Mutating a nanobody against ribosomal protein uL29

The target is large ribosomal subunit protein uL29 from a Planctomycetota bacterium: MKIDEIDSKTDSELAYDLGQMRKELFDLRFSAVAGSSSNTAQIKVIRRSIARVHTVLHERRSGIHGKAPKQ

The starting binder is a nanobody, numbered sequentially along its chain: QVQLQESGGGLVQAGGSLRLSCAASGHTSSIKQMGWFRQAPGKEREFVGAIILLYDYTSYADSVKDRFTISRDNAKNTVYLEMNNLKPEDTAVYYCAARTGSGKFHFEEEDVDYWGQGTQVTVSS

All structures and binding outcomes here are computed predictions, not measurements.

Round 1. Is the Y55W/F105Y binder stronger or weaker than the starting design, our first incumbent? Prediction: far weaker. In the incumbent, CDR2's Y55 lies against target M21, E24 and I46 and hydrogen-bonds to E24 and Q42, while CDR3's F105 touches target L28, S31 and N39. Tryptophan adds bulk and removes a hydroxyl; tyrosine adds one. The variant cannot be placed reliably, so neither mutation can be singled out.

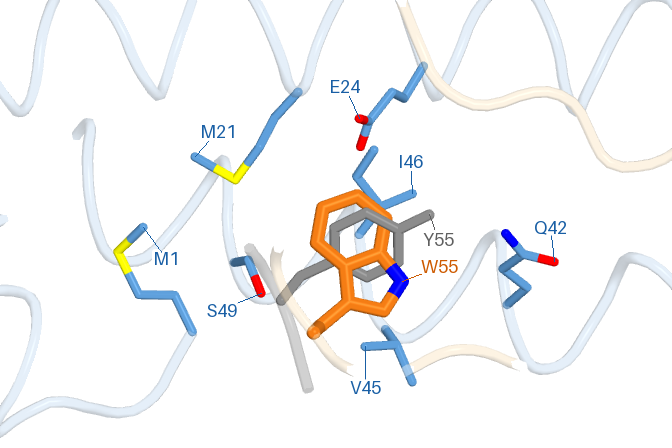
Y55W near target M21, E24, Q42 and I46, with the old side chain gray, the new one orange and target residues blue. These views use one predicted model apiece and draw its polar contacts as dashes; the text follows the consensus of the predictions, so the two can differ.

Round 2. Is the effect of K32I/Y55W on affinity positive, negative or null? Prediction: strongly negative. K32, in CDR1, has no stable target contact to lose, whereas Y55 gives up its hydrogen-bonding hydroxyl. Again no trustworthy complex emerges. The shared mutation suggests that tryptophan fits poorly in this version of CDR2.

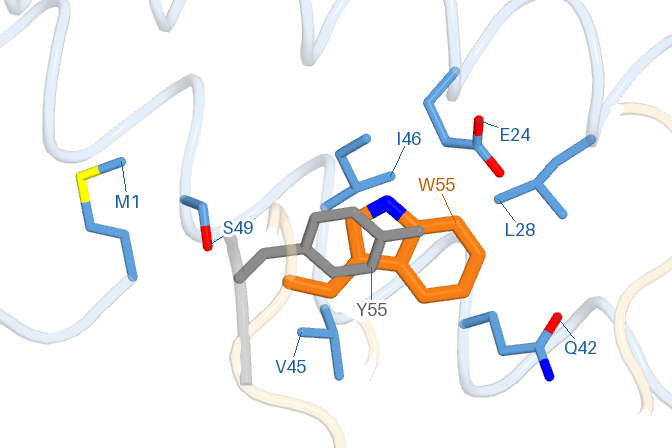
Y55W with target E24, L28, Q42 and I46.

Round 3. Is Y57D/F105W an improvement over the incumbent? Prediction: no, a large step backward. CDR2's Y57 covers target A41, Q42 and V45, a mostly nonpolar helical patch that a short, charged aspartate would probably cover badly. F105 also grows beside target L28. With the binding position uncertain, either could be responsible.

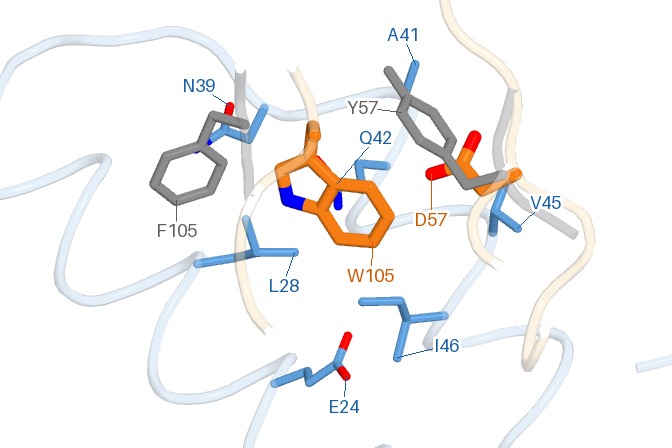
Y57D/F105W laid onto the earlier design's pose, near target L28, N39, A41, Q42 and V45.

Round 4. Does L54Q/F105M favour binding or disfavour it? Prediction: it heavily disfavours it. CDR2's L54 nestles against target D17, Q20 and M21. Glutamine makes that side chain polar, and methionine replaces the flat ring at 105 with a flexible chain. Both could loosen the packing, though there is no dependable model to check.

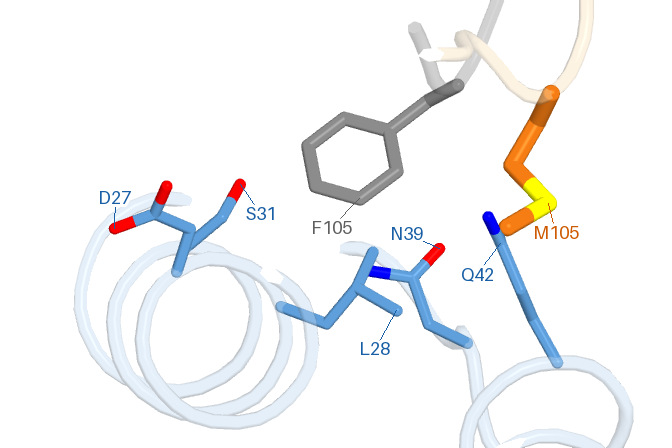
F105M laid onto the earlier design's pose, near target L28, S31 and N39.

Round 5. How does Y57I/S102F alter the interaction with the target? Prediction: it is greatly diminished. Isoleucine is hydrophobic but lacks the broad ring that Y57 sets against target A41, Q42 and V45. CDR3's S102, which has no regular contact, becomes much bulkier. The variant finds no clear placement; the lost ring is one plausible cause.

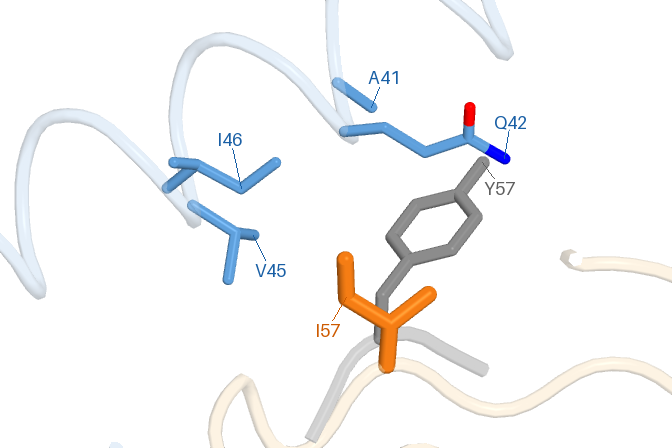
Y57I beside target A41, Q42, V45 and I46.

Round 6. How would K32I/S102R change engagement with the target? Prediction: it strengthens engagement. Neither position holds a stable contact before or after, and binder F105 slips off target L28, so contacts do not explain the gain. Arginine might suit the nearby acidic target E24 and D27. Both mutations carry forward in the new incumbent.

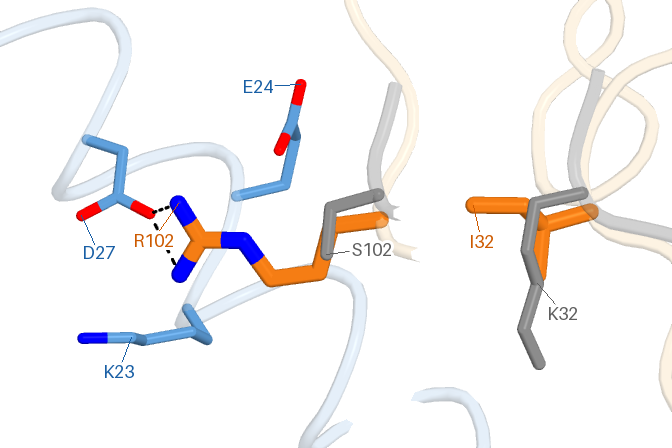
K32I/S102R with target K23, E24 and D27.

Round 7. Is Y55M/R102Q/K104I a stronger or weaker binder than the incumbent? Prediction: much weaker, with no reliable complex. Methionine cannot reproduce Y55's ring against target M21, E24 and I46, or its hydrogen bond to Q42. CDR3 also loses the positive charges of R102 and of K104, which grazes target E24. Any of these losses could matter.

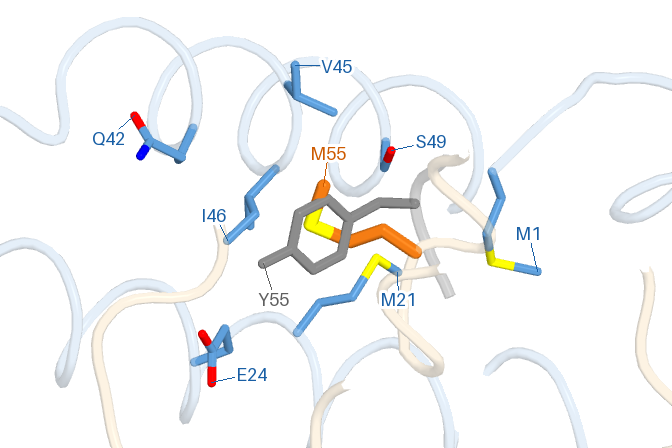
Y55M among target M21, E24, Q42 and I46.

Round 8. Is the effect of S29A/Y55W on affinity positive, negative or null? Prediction: sharply negative. CDR1's S29 has no lasting contact, while Y55 sits between the target helices bearing M21 and I46. The binder's placement again becomes uncertain, hinting that the larger ring is still not accommodated.

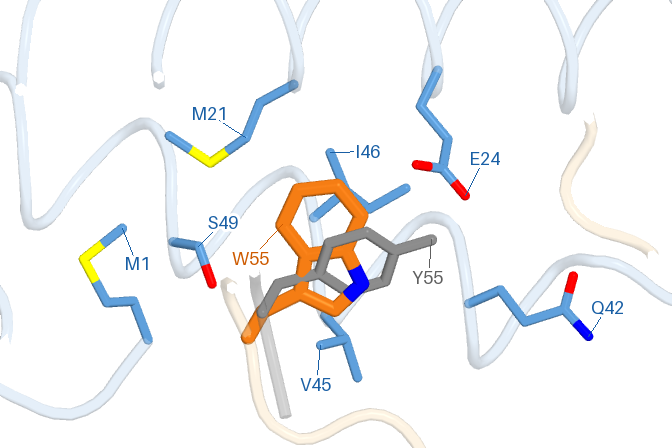
Y55W near target M21, E24, V45 and I46.

Round 9. Is I52V/L54I/G103A an improvement over the incumbent? Prediction: no, a major step backward. CDR2's I52 only brushes target Q42, L54 rests on target M1, D17 and M21, and CDR3's G103 has no firm contact. The mutations look mild, but isoleucine branches closer to the backbone than leucine, and alanine restricts a loop more than glycine. No credible complex remains to separate these effects.

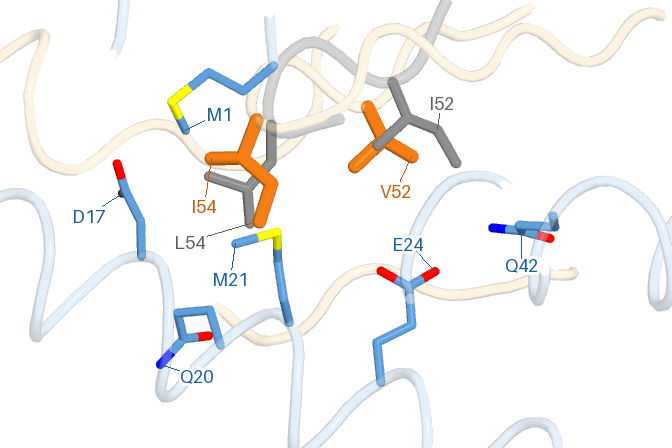
I52V/L54I with target M1, D17, M21 and Q42.

Round 10. Does I52T/Y55W favour binding or disfavour it? Prediction: it strongly favours it. W55 keeps tyrosine's packing on target M21, E24 and I46 and its hydrogen bond to Q42, and spreads onto Q42 and V45, which binder Y57 no longer packs against. Binder I32 now meets target Q20 and E24, and CDR3's R99 forms a salt bridge with E24.

T52 only brushes target Q42, as isoleucine did. Since Y55W fared badly whenever I52 was present, the smaller, polar threonine may let the loop seat the larger ring, although I52T is not tested alone. The pair becomes part of the incumbent.

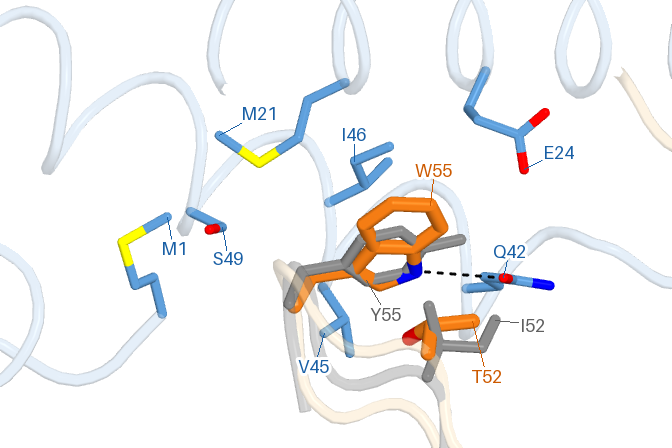
I52T/Y55W with target M21, E24, Q42, V45 and I46.

Round 11. How does F105Y/V112F alter the interaction? Prediction: it is severely diminished. Y105 touches target S31 as phenylalanine did, and position 112 in CDR3 stays out of contact. The losses appear elsewhere: binder I32 leaves target Q20, and L54's backbone loses a hydrogen bond to target S49. The binder may have shifted, but local contacts do not say why.

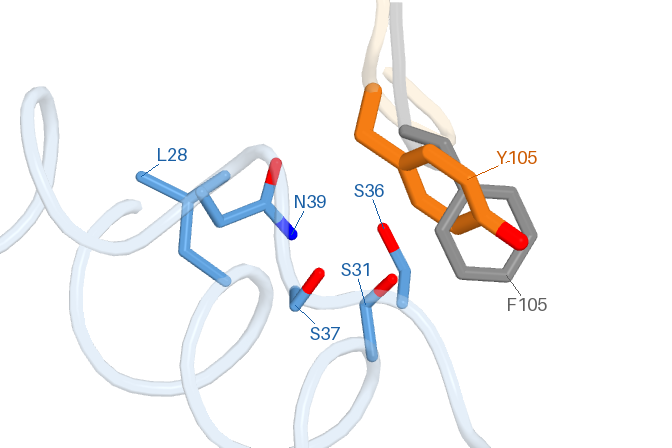
F105Y near target L28, S31 and N39.

Round 12. How would L54A/G103A change engagement? Prediction: it greatly weakens engagement. L54 packs against target D17 and M21, and its backbone hydrogen-bonds to target M1 and S49. Alanine removes most of the side chain that probably holds this arrangement in place. G103, skimming target E24 and D27, gains a methyl group and may contribute too. The variant has no convincing placement.

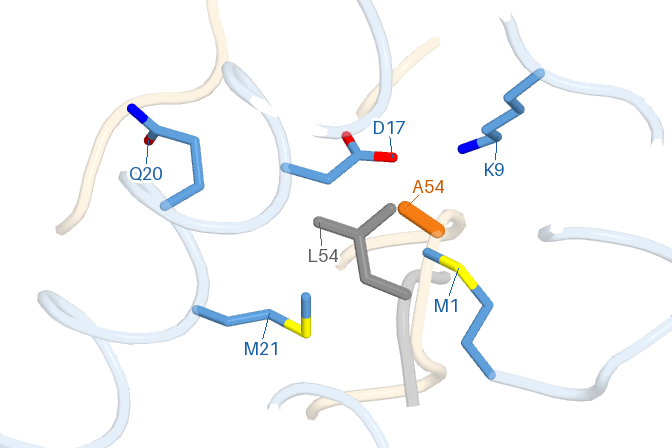
L54A beside target M1, D17, Q20 and M21.

Round 13. Is W55Y/F105N a stronger or weaker binder than the incumbent? Prediction: far weaker. Y55 regains a hydrogen bond to target E24 but stops packing on Q42 and V45, and N105 trades packing on target S31 for a hydrogen bond. Binder I32 loses target Q20 and E24, and L54 its bond to S49. The new polar contacts apparently fail to compensate.

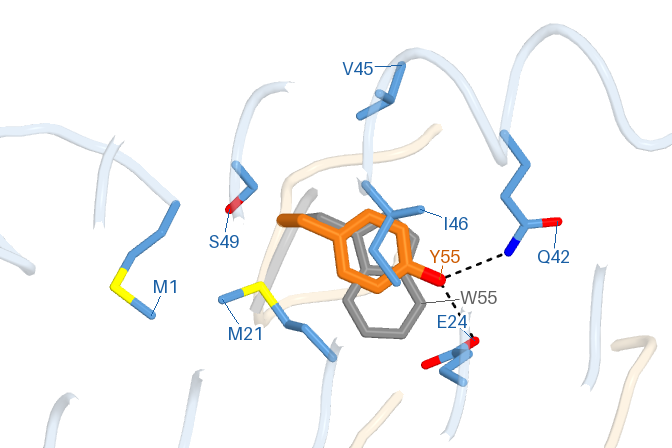
W55Y among target M21, E24, Q42, V45 and I46.

Round 14. Is the effect of Q33R/W55Y/H106N on affinity positive, negative or null? Prediction: strongly negative. CDR1's R33 gains a salt bridge to target E24, but binder R99 loses its own, so the arginines may compete. Y55 matches tryptophan's packing partners and adds a hydrogen bond to E24, yet binder I32 again leaves target Q20 and E24. CDR3's position 106 stays out of contact.

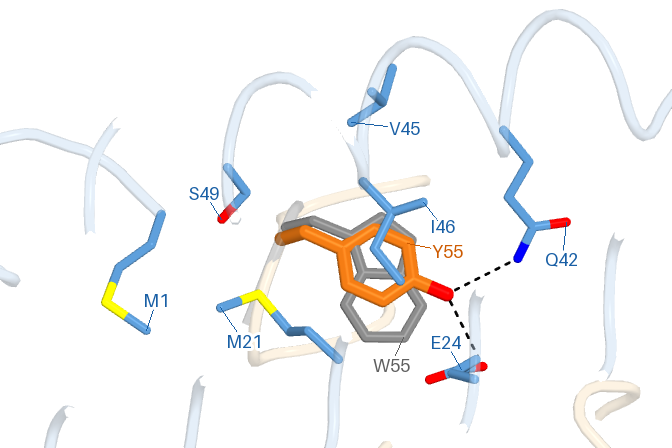
W55Y with target M21, E24, Q42 and I46.

Round 15. Is D56E/R102A an improvement over the incumbent? Prediction: no, it is about on par. CDR2's D56 sits near the like-charged target E5, whereas E56 instead grazes target K2, and framework N74 gains a hydrogen bond to E5. A102 gives up arginine's salt bridge with target D27. Gains and losses may cancel, or neither may matter much. The incumbent stays.

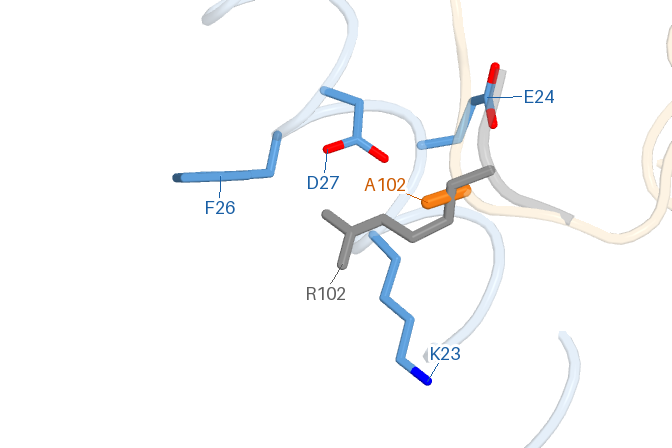
R102A near target K23, E24 and D27.

Round 16. Does S29A/I31L/V112F favour binding or disfavour it? Prediction: it favours it. A29 lightly touches target D17 as well as serine's neighbour Y16, while CDR1's position 31 and CDR3's 112 remain out of contact. Binder G103's backbone gains a hydrogen bond to target E24, W55 stops packing on Q42, and F105 moves from target S31 to D27 and L28. The benefit may come indirectly from loop shape. All three mutations join the incumbent.

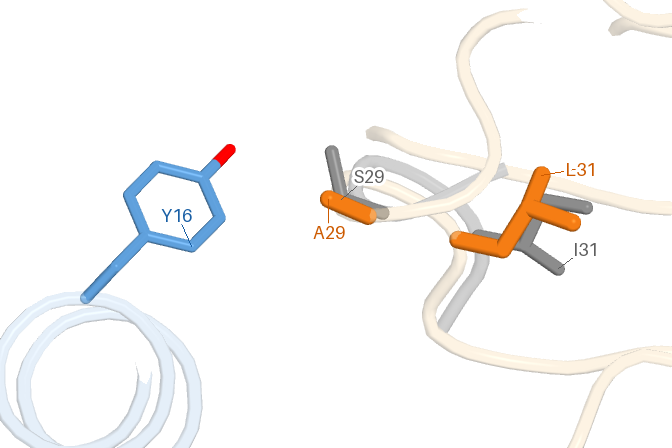
S29A/I31L beside target Y16.

Round 17. How does W55Y/F105Y/F112V alter the interaction? Prediction: it is diminished. Y55 adds packing on target Q42 and a hydrogen bond to E24, Y105 keeps target D27 but loses L28, and position 112 still touches nothing steadily. Binder L54 stops packing on target M1. As in every return to Y55, binder I32 loses target Q20 and E24, suggesting that tryptophan helps position CDR1.

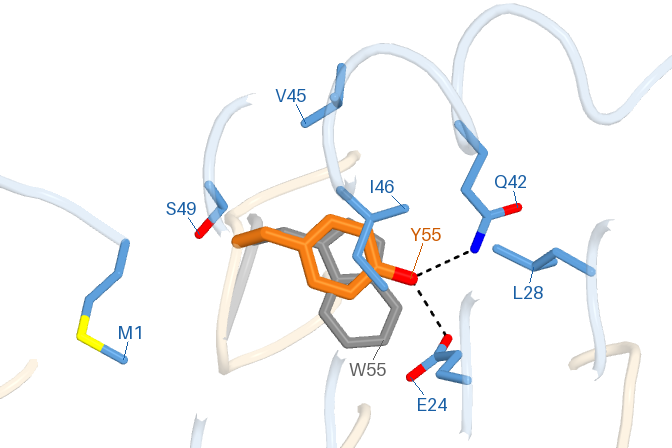
W55Y near target E24, Q42, V45 and I46.

Round 18. How would I32R/F105H change engagement? Prediction: it weakens engagement. R32 keeps target Q20 and hydrogen-bonds to Y16, but abandons isoleucine's packing on E24. The smaller, more polar H105 keeps target L28 but loses D27, and binder L54 stops packing on target M1. The lost nonpolar contact may outweigh the new hydrogen bond.

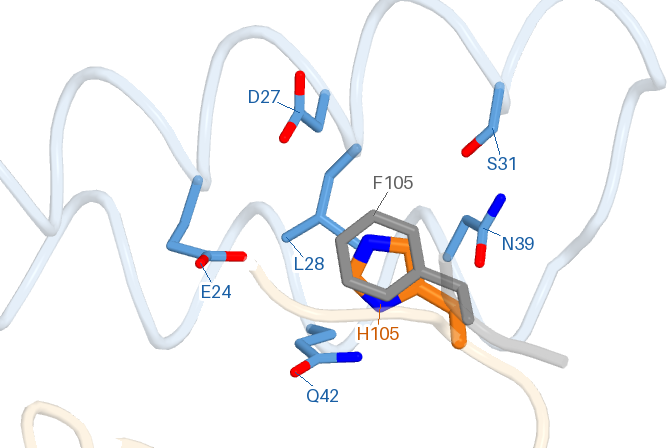
F105H near target E24, D27, L28 and S31.

Round 19. Is S30T/F105L a stronger or weaker binder than the incumbent? Prediction: neither, about on par. In CDR1, T30 skims target Y16 and Q20 just as serine does. L105 loses phenylalanine's packing on target D27 and L28 at no evident cost, so that contact seems dispensable here. The incumbent is retained.

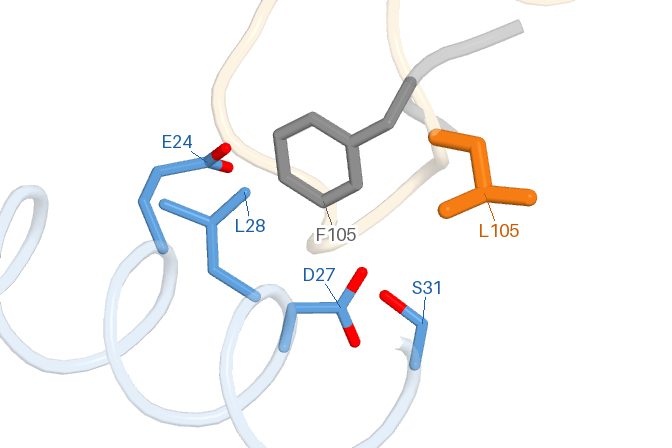
F105L near target D27, L28 and S31.

The best design overall comes from round 16 and carries S29A/I31L/K32I/I52T/Y55W/S102R/V112F. It has a confidently modelled interface and is predicted to bind far better than the start.

Its sequence is: QVQLQESGGGLVQAGGSLRLSCAASGHTASLIQMGWFRQAPGKEREFVGAITLLWDYTSYADSVKDRFTISRDNAKNTVYLEMNNLKPEDTAVYYCAARTGRGKFHFEEEDFDYWGQGTQVTVSS

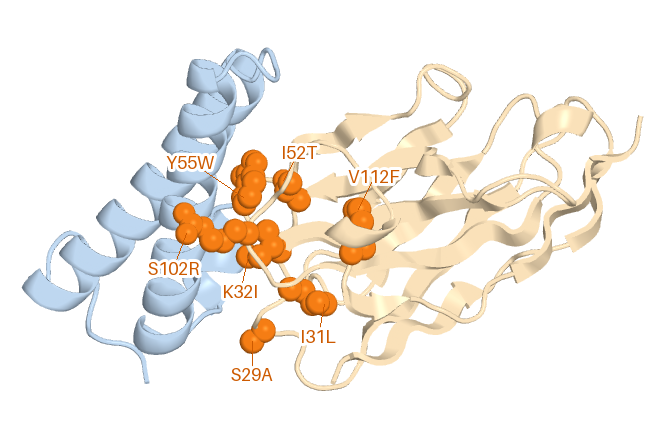
The final complex, with the target pale blue, the binder pale orange and side chains that differ from the start as orange spheres.

What does this target want? The predictions favour a binder whose CDR2 fills the largely nonpolar surface around target M21, V45 and I46. That means leucine at binder 54, with its backbone bonded to target M1 and S49, tryptophan at 55 accompanied by threonine at 52, and tyrosine at 57 over target A41 and Q42. Isoleucine at binder 32 extends the packing to target Q20 and E24.

Around this core, the favoured design meets acidic residues with arginines: framework R72 pairs with target E5, R99 with E24 and R102 with D27, although R102 can be given up alongside D56E. Glycine at binder 103 offers its backbone to target E24. Position 105 keeps phenylalanine or tolerates leucine, and every variant with a polar residue there fares worse.

The predictions argue against replacing binder L54, Y57 or G103, using W55 with I52, or trading packing for extra hydrogen bonds and salt bridges. Because every round changes several residues, these preferences are inferences from combinations.